# Nanobody side chains at a pyrophosphatase interface

The target was a pyrophosphatase: MSDFADDIKRFNGIYKLPVNDVPTTDIGVSVSERLKAFKNILIEEVHEIDEIIDAQESGKSEMEVLTMLADLLGDIQVYCASEMAKFGLPLDQVLAIIMQSNFSKLGADGRPIYDERGKVMKGPSYWKPEPKIQELLASLKK

Starting nanobody, numbered sequentially: QVQLVETGGGLVQPGGSLRLSCTASGFTQPVHRSTWYRQAPGKQRELVAVIKRFGGRTNYTDSVRGRFTISRDNTKNMVYLQMNSLKPEDTAVYYCNVGFTKSWGQGTQVTVSS

A model of the two together, with the target as the first chain:
Amino acid sequence: MSDFADDIKRFNGIYKLPVNDVPTTDIGVSVSERLKAFKNILIEEVHEIDEIIDAQESGKSEMEVLTMLADLLGDIQVYCASEMAKFGLPLDQVLAIIMQSNFSKLGADGRPIYDERGKVMKGPSYWKPEPKIQELLASLKK
Amino acid sequence: QVQLVETGGGLVQPGGSLRLSCTASGFTQPVHRSTWYRQAPGKQRELVAVIKRFGGRTNYTDSVRGRFTISRDNTKNMVYLQMNSLKPEDTAVYYCNVGFTKSWGQGTQVTVSS
């Protein structure tokens, strides 16, 4: 478990947010209400992009714009990871599966394959992440 | 639904101070971001200060950094902007936004002149 995943569990604890050690939808509150709250946080973060665009277009310095961008993108990652910790989803292992699936789209030479329209194709070794994620989560629930 | 009420503006001499308050009501979910914007005559509304709920993280536009302080009181659902060392270029109508609501309050006028 990475330092980030550990910090997220500590973050949730400090702010009295759920932390679960196994995958579960039993998180002490309605799943629907939790996901609505998460959606609202993400909507607020997405609207921050408009503030960054305005800053860039109004001639704010490169450092100011980059600072705003780093703050925004860092926060989105924190809130996504915080949500995973609430449901007992193992951050590092889930991300590893997703990235391995993304890399499985590549051709035998390790490079992207494109169709005639320039769209990235799935190579012959491609596999979907969902079955492996399900297998992972099942193994953790015992 | 969401209602925002800004107060605390006024006429002040350069170098003076003001404290703006924002009362926010009508929210059905916890609010993450609180912001202050300002709009000078003939100019676009610009971001002044941001505070995020978790960690108390703040950020400021460069022209006010070190002079203005944003804060919030979660128990009262209040957002504040302490404005020190005021300059004529700070003259504007100040607006708060909480939870990135599409509606705006009427704002509060700050005028800095000798």

All structures and binding outcomes here were computed by a model, and none was measured.

## CDR contacts along the target's helices

Trial 1 combined R33S, K52N, R57K and F100V, and ranked far lower than the template (the running best, initially the starting nanobody). The binder's Arg33 had formed salt bridges with target Glu48 and Glu51, and its Lys52 with Glu45, Glu48, Asp71 and Asp75. The variant could not be placed reliably, but removing two positive charges from such an acidic surface was a plausible cause.

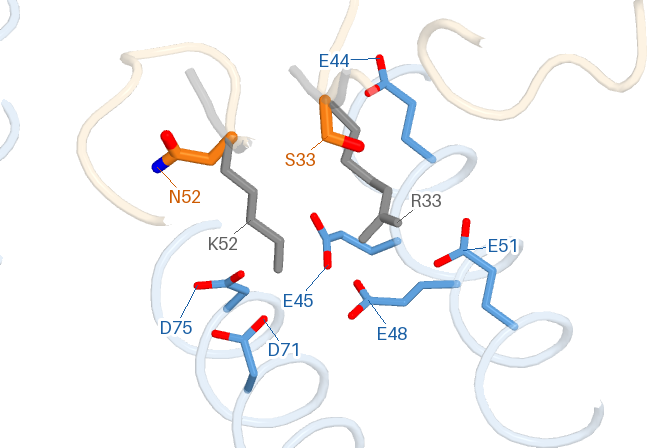
K52N and R33S near target Glu45, Glu48, Glu51 and Asp75, with old side chains gray, new ones orange and target residues blue. Only one of the repeated predictions is pictured each time, with dashes for its possible hydrogen bonds; the text goes by what most predictions agree on, which may be fewer bonds.

In trial 2, H32Y, F54L, R57K and F100N together scored far below the template. Binder His32 had hydrogen-bonded to target Glu44, Glu45 and Tyr79, while Phe54 lay against the target's aromatic patch of Phe11, Tyr15 and Tyr79. A larger tyrosine may have disturbed the histidine's network, though no dependable pose emerged to check this.

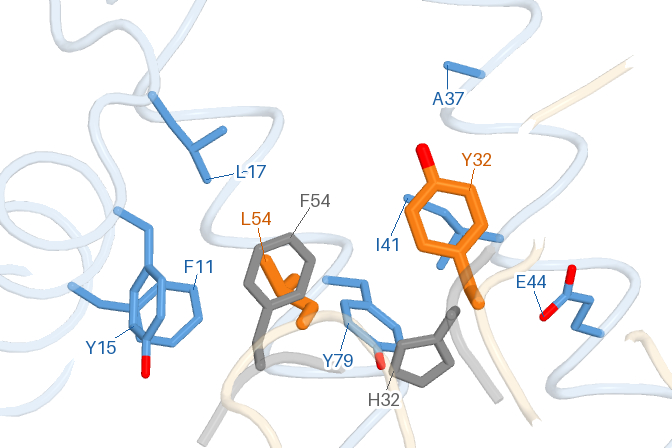
H32Y and F54L beside target Phe11, Tyr15, Glu44 and Tyr79.

Trial 3 introduced Q29Y, V31I, R53S and G55F, which came out behind in the prediction. Binder Gln29 had rested on target Asn40, and the Gly55 backbone had hydrogen-bonded to target Tyr15; Val31 and Arg53 had made little contact. With the new binding geometry uncertain, no single change could be blamed.

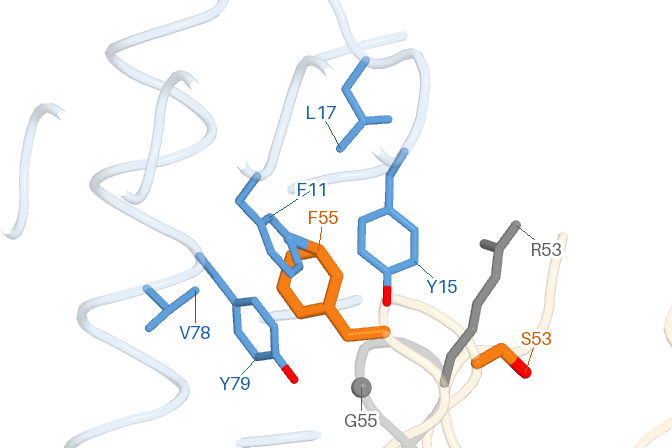
G55F and R53S near target Phe11, Tyr15 and Tyr79.

Trial 4 tested V31N alone and ranked about level with the template. The valine had only grazed target Glu44, and the asparagine found no stable partner. Binder His32 lost some contacts while Arg53 gained a salt bridge to Glu44, so the rearrangements may have cancelled out.

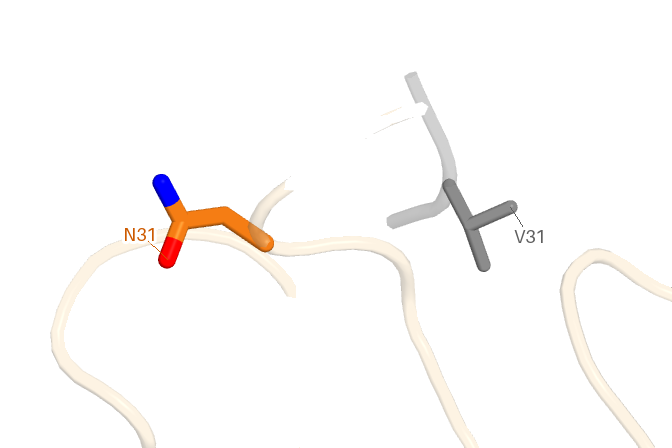
V31N, with no target residue close enough to be drawn.

For F54G, in trial 5, the predicted effect was negative. Glycine removed the ring that had covered target Phe11, Tyr15 and Tyr79, and the model no longer settled on a pose. Lost hydrophobic burial and a floppier CDR2 were both reasonable explanations.

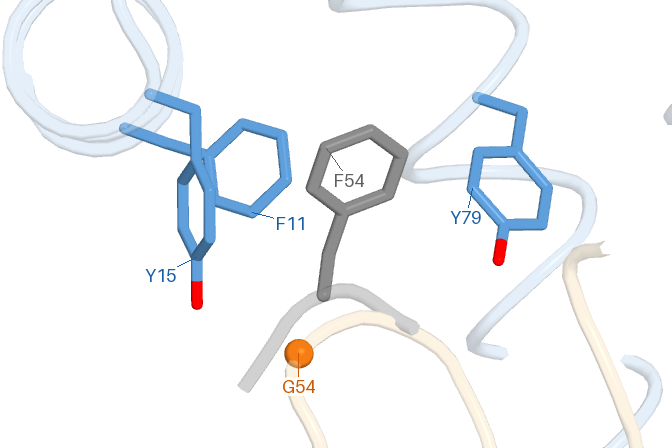
F54G against target Phe11, Tyr15 and Tyr79.

## The acidic surface and the aromatic patch

Trial 6 paired R33N with T35H and ranked higher, becoming the new template. Asn33 gave up the arginine's salt bridges but kept its backbone hydrogen bond to target Glu44, and made hydrogen bonds to Glu45 and Glu48. His35 also bonded to Glu48, where threonine had merely brushed Glu51. Short hydrogen-bond donors apparently suited these carboxylates, although the two changes were not separated.

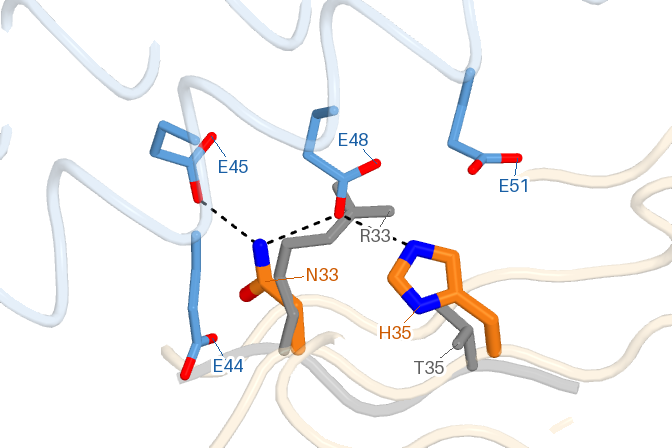
R33N and T35H facing target Glu44, Glu45, Glu48 and Glu51.

Trial 7 brought in N33F, F54W, G55N and G99K, a set expected to hurt considerably. Phenylalanine at binder position 33 could not replace asparagine's side-chain hydrogen bonds to the target glutamates, and tryptophan may have crowded target Phe11 and Tyr79. Both remained guesses, since the complex was poorly defined.

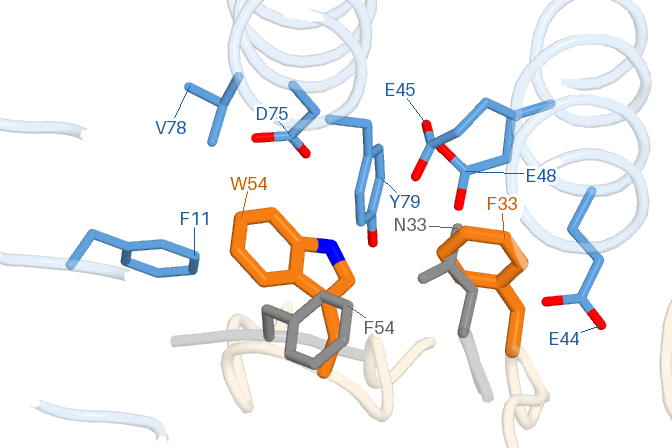
F54W and N33F near target Phe11, Glu45, Glu48 and Tyr79.

With Q29Y, H35T, F54L and G55F, trial 8 came out ahead in the prediction, and all four were carried forward. Binder Tyr29 packed against target Asn40, which glutamine had by then only skimmed. Leu54 kept the contacts with target Phe11 and Tyr79 and added Asp75 and Val78, while Phe55 covered Phe11 and Tyr15. Restoring Thr35 gave up a hydrogen bond to target Glu48.

The leucine and phenylalanine seemed to cover the hydrophobic patch more fully, though neither was isolated. Q29Y, F54L and G55F had all appeared in lower-ranked variants, which showed how little a combined result said about each member.

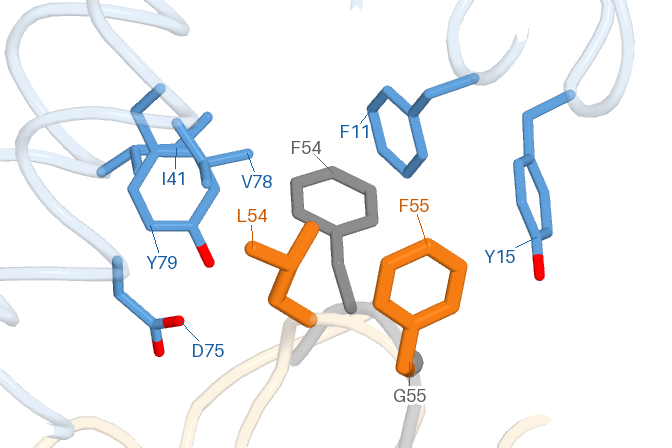
F54L and G55F against target Phe11, Tyr15, Val78 and Tyr79.

Trial 9, N33V with L54F, fell far behind this template in the prediction and yielded no trustworthy pose. Valine lacked the amide with which Asn33 had bonded to target Glu44 and Glu45. Phenylalanine had been workable at binder position 54 earlier, but might have fitted less easily beside Phe55.

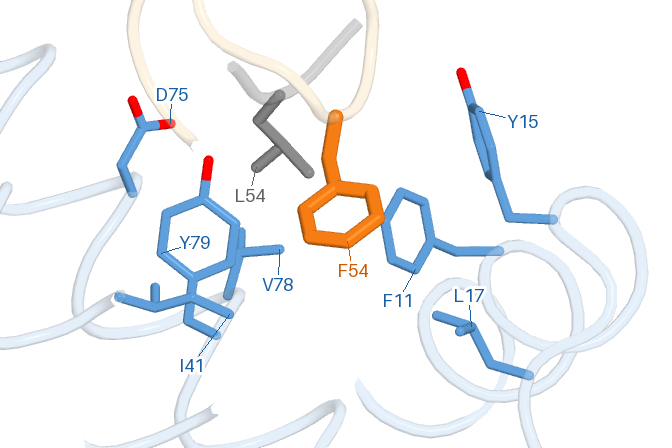
L54F near target Phe11, Tyr15, Val78 and Tyr79.

The single change L54P in trial 10 scored far below the template. Proline still touched target Phe11 and Tyr79, and even gained packing and a backbone hydrogen bond with Tyr15. However, it lost Asp75 and Val78, and binder Phe100 lost target His47. Leucine's reach or its freer backbone may have mattered, but the contacts only partly explained so large a drop.

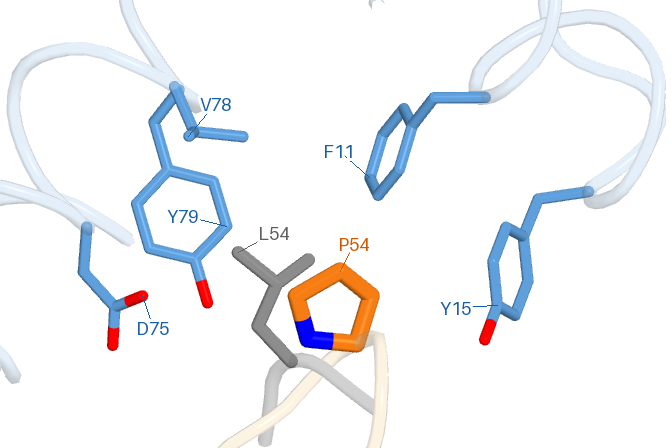
L54P beside target Phe11, Tyr15, Asp75, Val78 and Tyr79.

## Charged and polar positions across the CDRs

In trial 11, the predicted effect of Y29I, H32R, K52D and F100H was strongly negative. Binder Lys52 had paired with target Glu45, Glu48 and Asp75, so an aspartate there would probably have been repelled. Phe100's packing on target His47, Glu48 and Glu51 was also at stake, but the model offered no convincing arrangement to inspect.

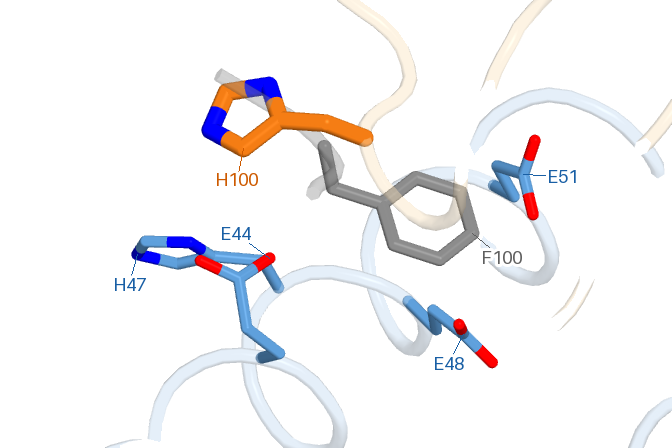
F100H near target Glu44, His47, Glu48 and Glu51.

V31I, N33R, R53S and T101S made up trial 12, which ranked far lower. Binder Val31 and Thr101 had lacked lasting contacts, so suspicion fell on replacing Asn33, bonded to target Glu44 and Glu45, and Arg53, which lay on target Ile41. The variant's own placement was unresolved.

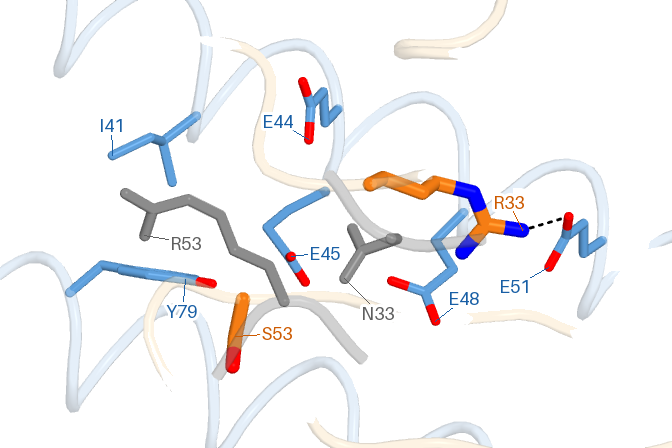
N33R and R53S near target Ile41, Glu44, Glu45 and Tyr79.

Trial 13 applied H32D, R53K, G99Y and F100W, and these were expected to hurt badly. Aspartate put a negative charge where binder His32 had hydrogen-bonded to target Glu44, and two CDR3 residues grew bulkier near target His47. Repulsion or crowding could have explained the absence of a credible pose.

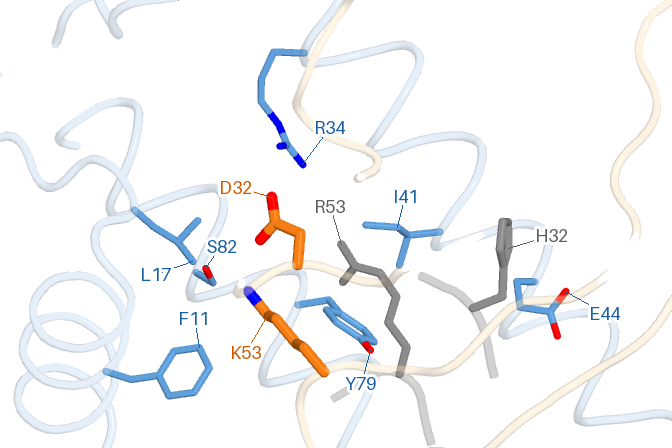
R53K and H32D near target Ile41, Glu44 and Tyr79.

Trial 14, carrying R53F, R57Y, N59D and F100Y, also came out far behind in the prediction. Tyrosine could not reproduce binder Arg57's salt bridges to target Asp71 and Asp75. The set removed two positive charges and added a negative one, probably a poor match for this surface, though the new contacts could not be determined.

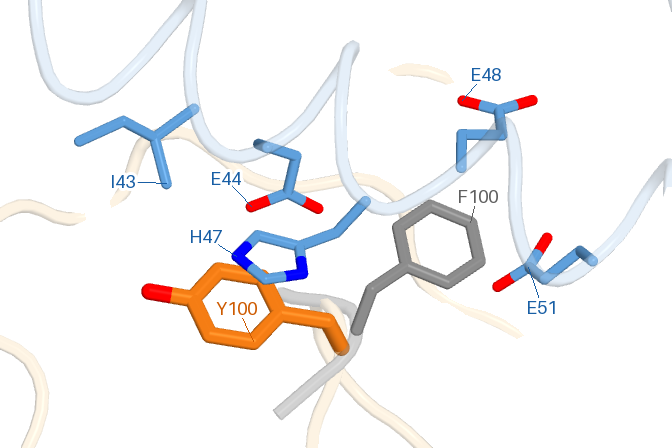
F100Y beside target Glu44, His47, Glu48 and Glu51.

R53I and L54R, in trial 15, scored far below the template. Binder Arg53 had leaned on target Ile41, and Leu54 had nestled among target Phe11, Asp75, Val78 and Tyr79. Despite the nearby aspartate, this largely hydrophobic site may have been unsuitable for arginine; no firm pose was available to confirm it.

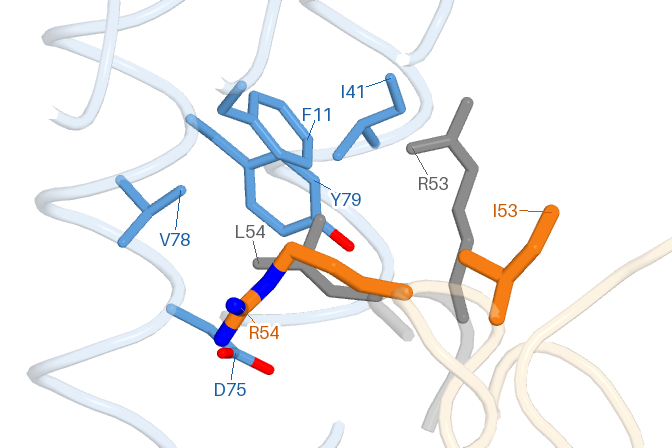
L54R and R53I near target Phe11, Ile41, Asp75, Val78 and Tyr79.

Trial 16 isolated N33R, which ranked far lower and left the docking uncertain. Arginine had formed salt bridges here in the starting nanobody, so its charge was hardly foreign to the site. The reshaped interface perhaps favored a compact asparagine next to target Glu44 and Glu45.

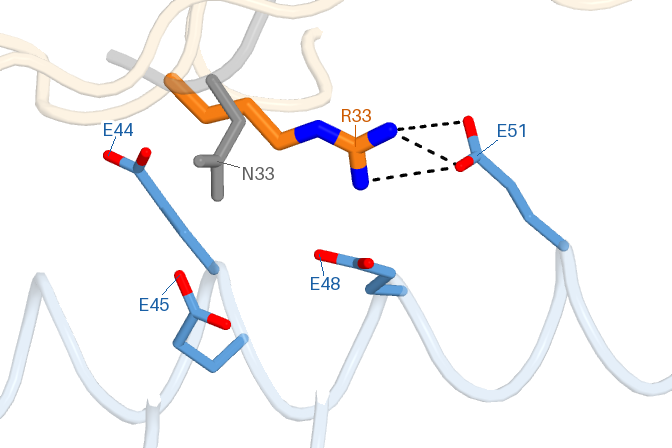
N33R facing target Glu44, Glu45, Glu48 and Glu51.

Trial 17 made the change N59S, with essentially no predicted effect, and the template stayed. Asparagine had made only glancing contact with target Thr67 and Met68, and serine made none consistently. Binder Asp62 also lost hydrogen bonds to target Ser61 and Glu64, suggesting that this edge contributed little.

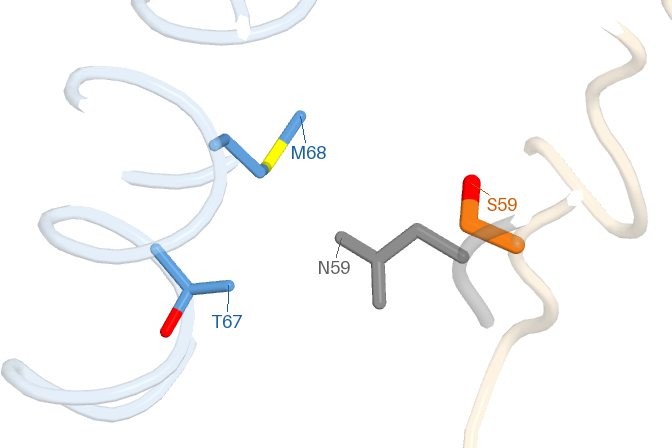
N59S near target Thr67 and Met68.

In trial 18, K52R scored above the template and was kept. Arginine preserved lysine's salt bridges to target Glu45, Glu48 and Asp75, and added packing against Asp71 and Asp75. Its broad guanidinium group plausibly filled this acidic cluster better, outweighing binder Asn33's lost hydrogen bonds to target Glu44.

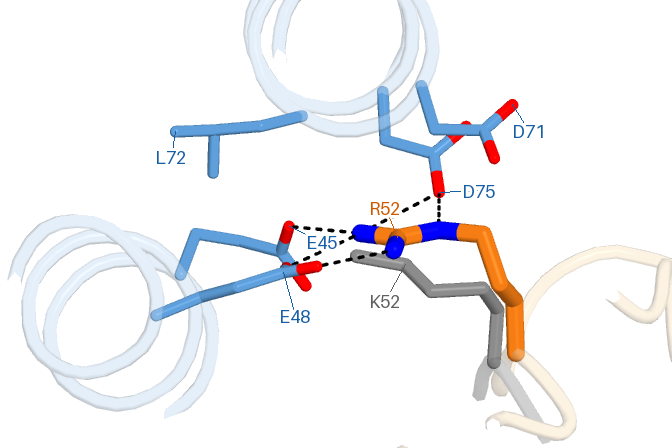
K52R among target Glu45, Glu48, Asp71 and Asp75.

## The interface as a whole

The best design came from trial 18 and differed from the start by Q29Y, R33N, K52R, F54L and G55F. It ranked far higher than the starting nanobody, with a moderately confident predicted interface.

Final sequence: QVQLVETGGGLVQPGGSLRLSCTASGFTYPVHNSTWYRQAPGKQRELVAVIRRLFGRTNYTDSVRGRFTISRDNTKNMVYLQMNSLKPEDTAVYYCNVGFTKSWGQGTQVTVSS

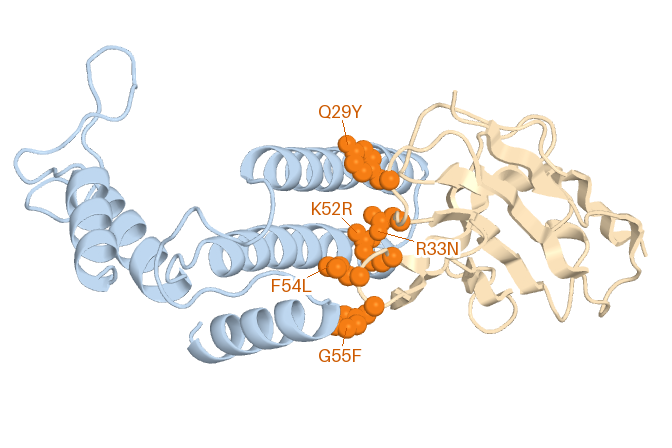
The final complex, with the target pale blue, the binder pale orange and side chains that differ from the start as orange spheres.

The predictions favored positive charge against the target's acidic helices: binder Arg52 for Glu45, Glu48 and Asp75, and Arg57 for Asp71 and Asp75. Near target Glu44 and Glu45 they favored compact hydrogen-bond donors, His32 and Asn33. On the target's Phe11, Tyr15, Val78 and Tyr79 patch, they favored hydrophobic cover from Leu54 and Phe55.

Supporting contacts, not tested individually, came from binder Tyr29 on target Asn40, Arg53 on Ile41 and Tyr79, and Phe100 on His47, Glu48 and Glu51. The framework added Tyr37 on target Glu51 and Glu46 on target Lys60. Binder positions 31 and 59 each tolerated a small polar replacement.

The clearest things to avoid, according to the predictions, were glycine or proline at binder position 54 and a return to arginine at 33 in the reshaped interface. Combined changes also argued, less directly, against acidic residues at 32 or 52 and against stripping positive charge from CDR2.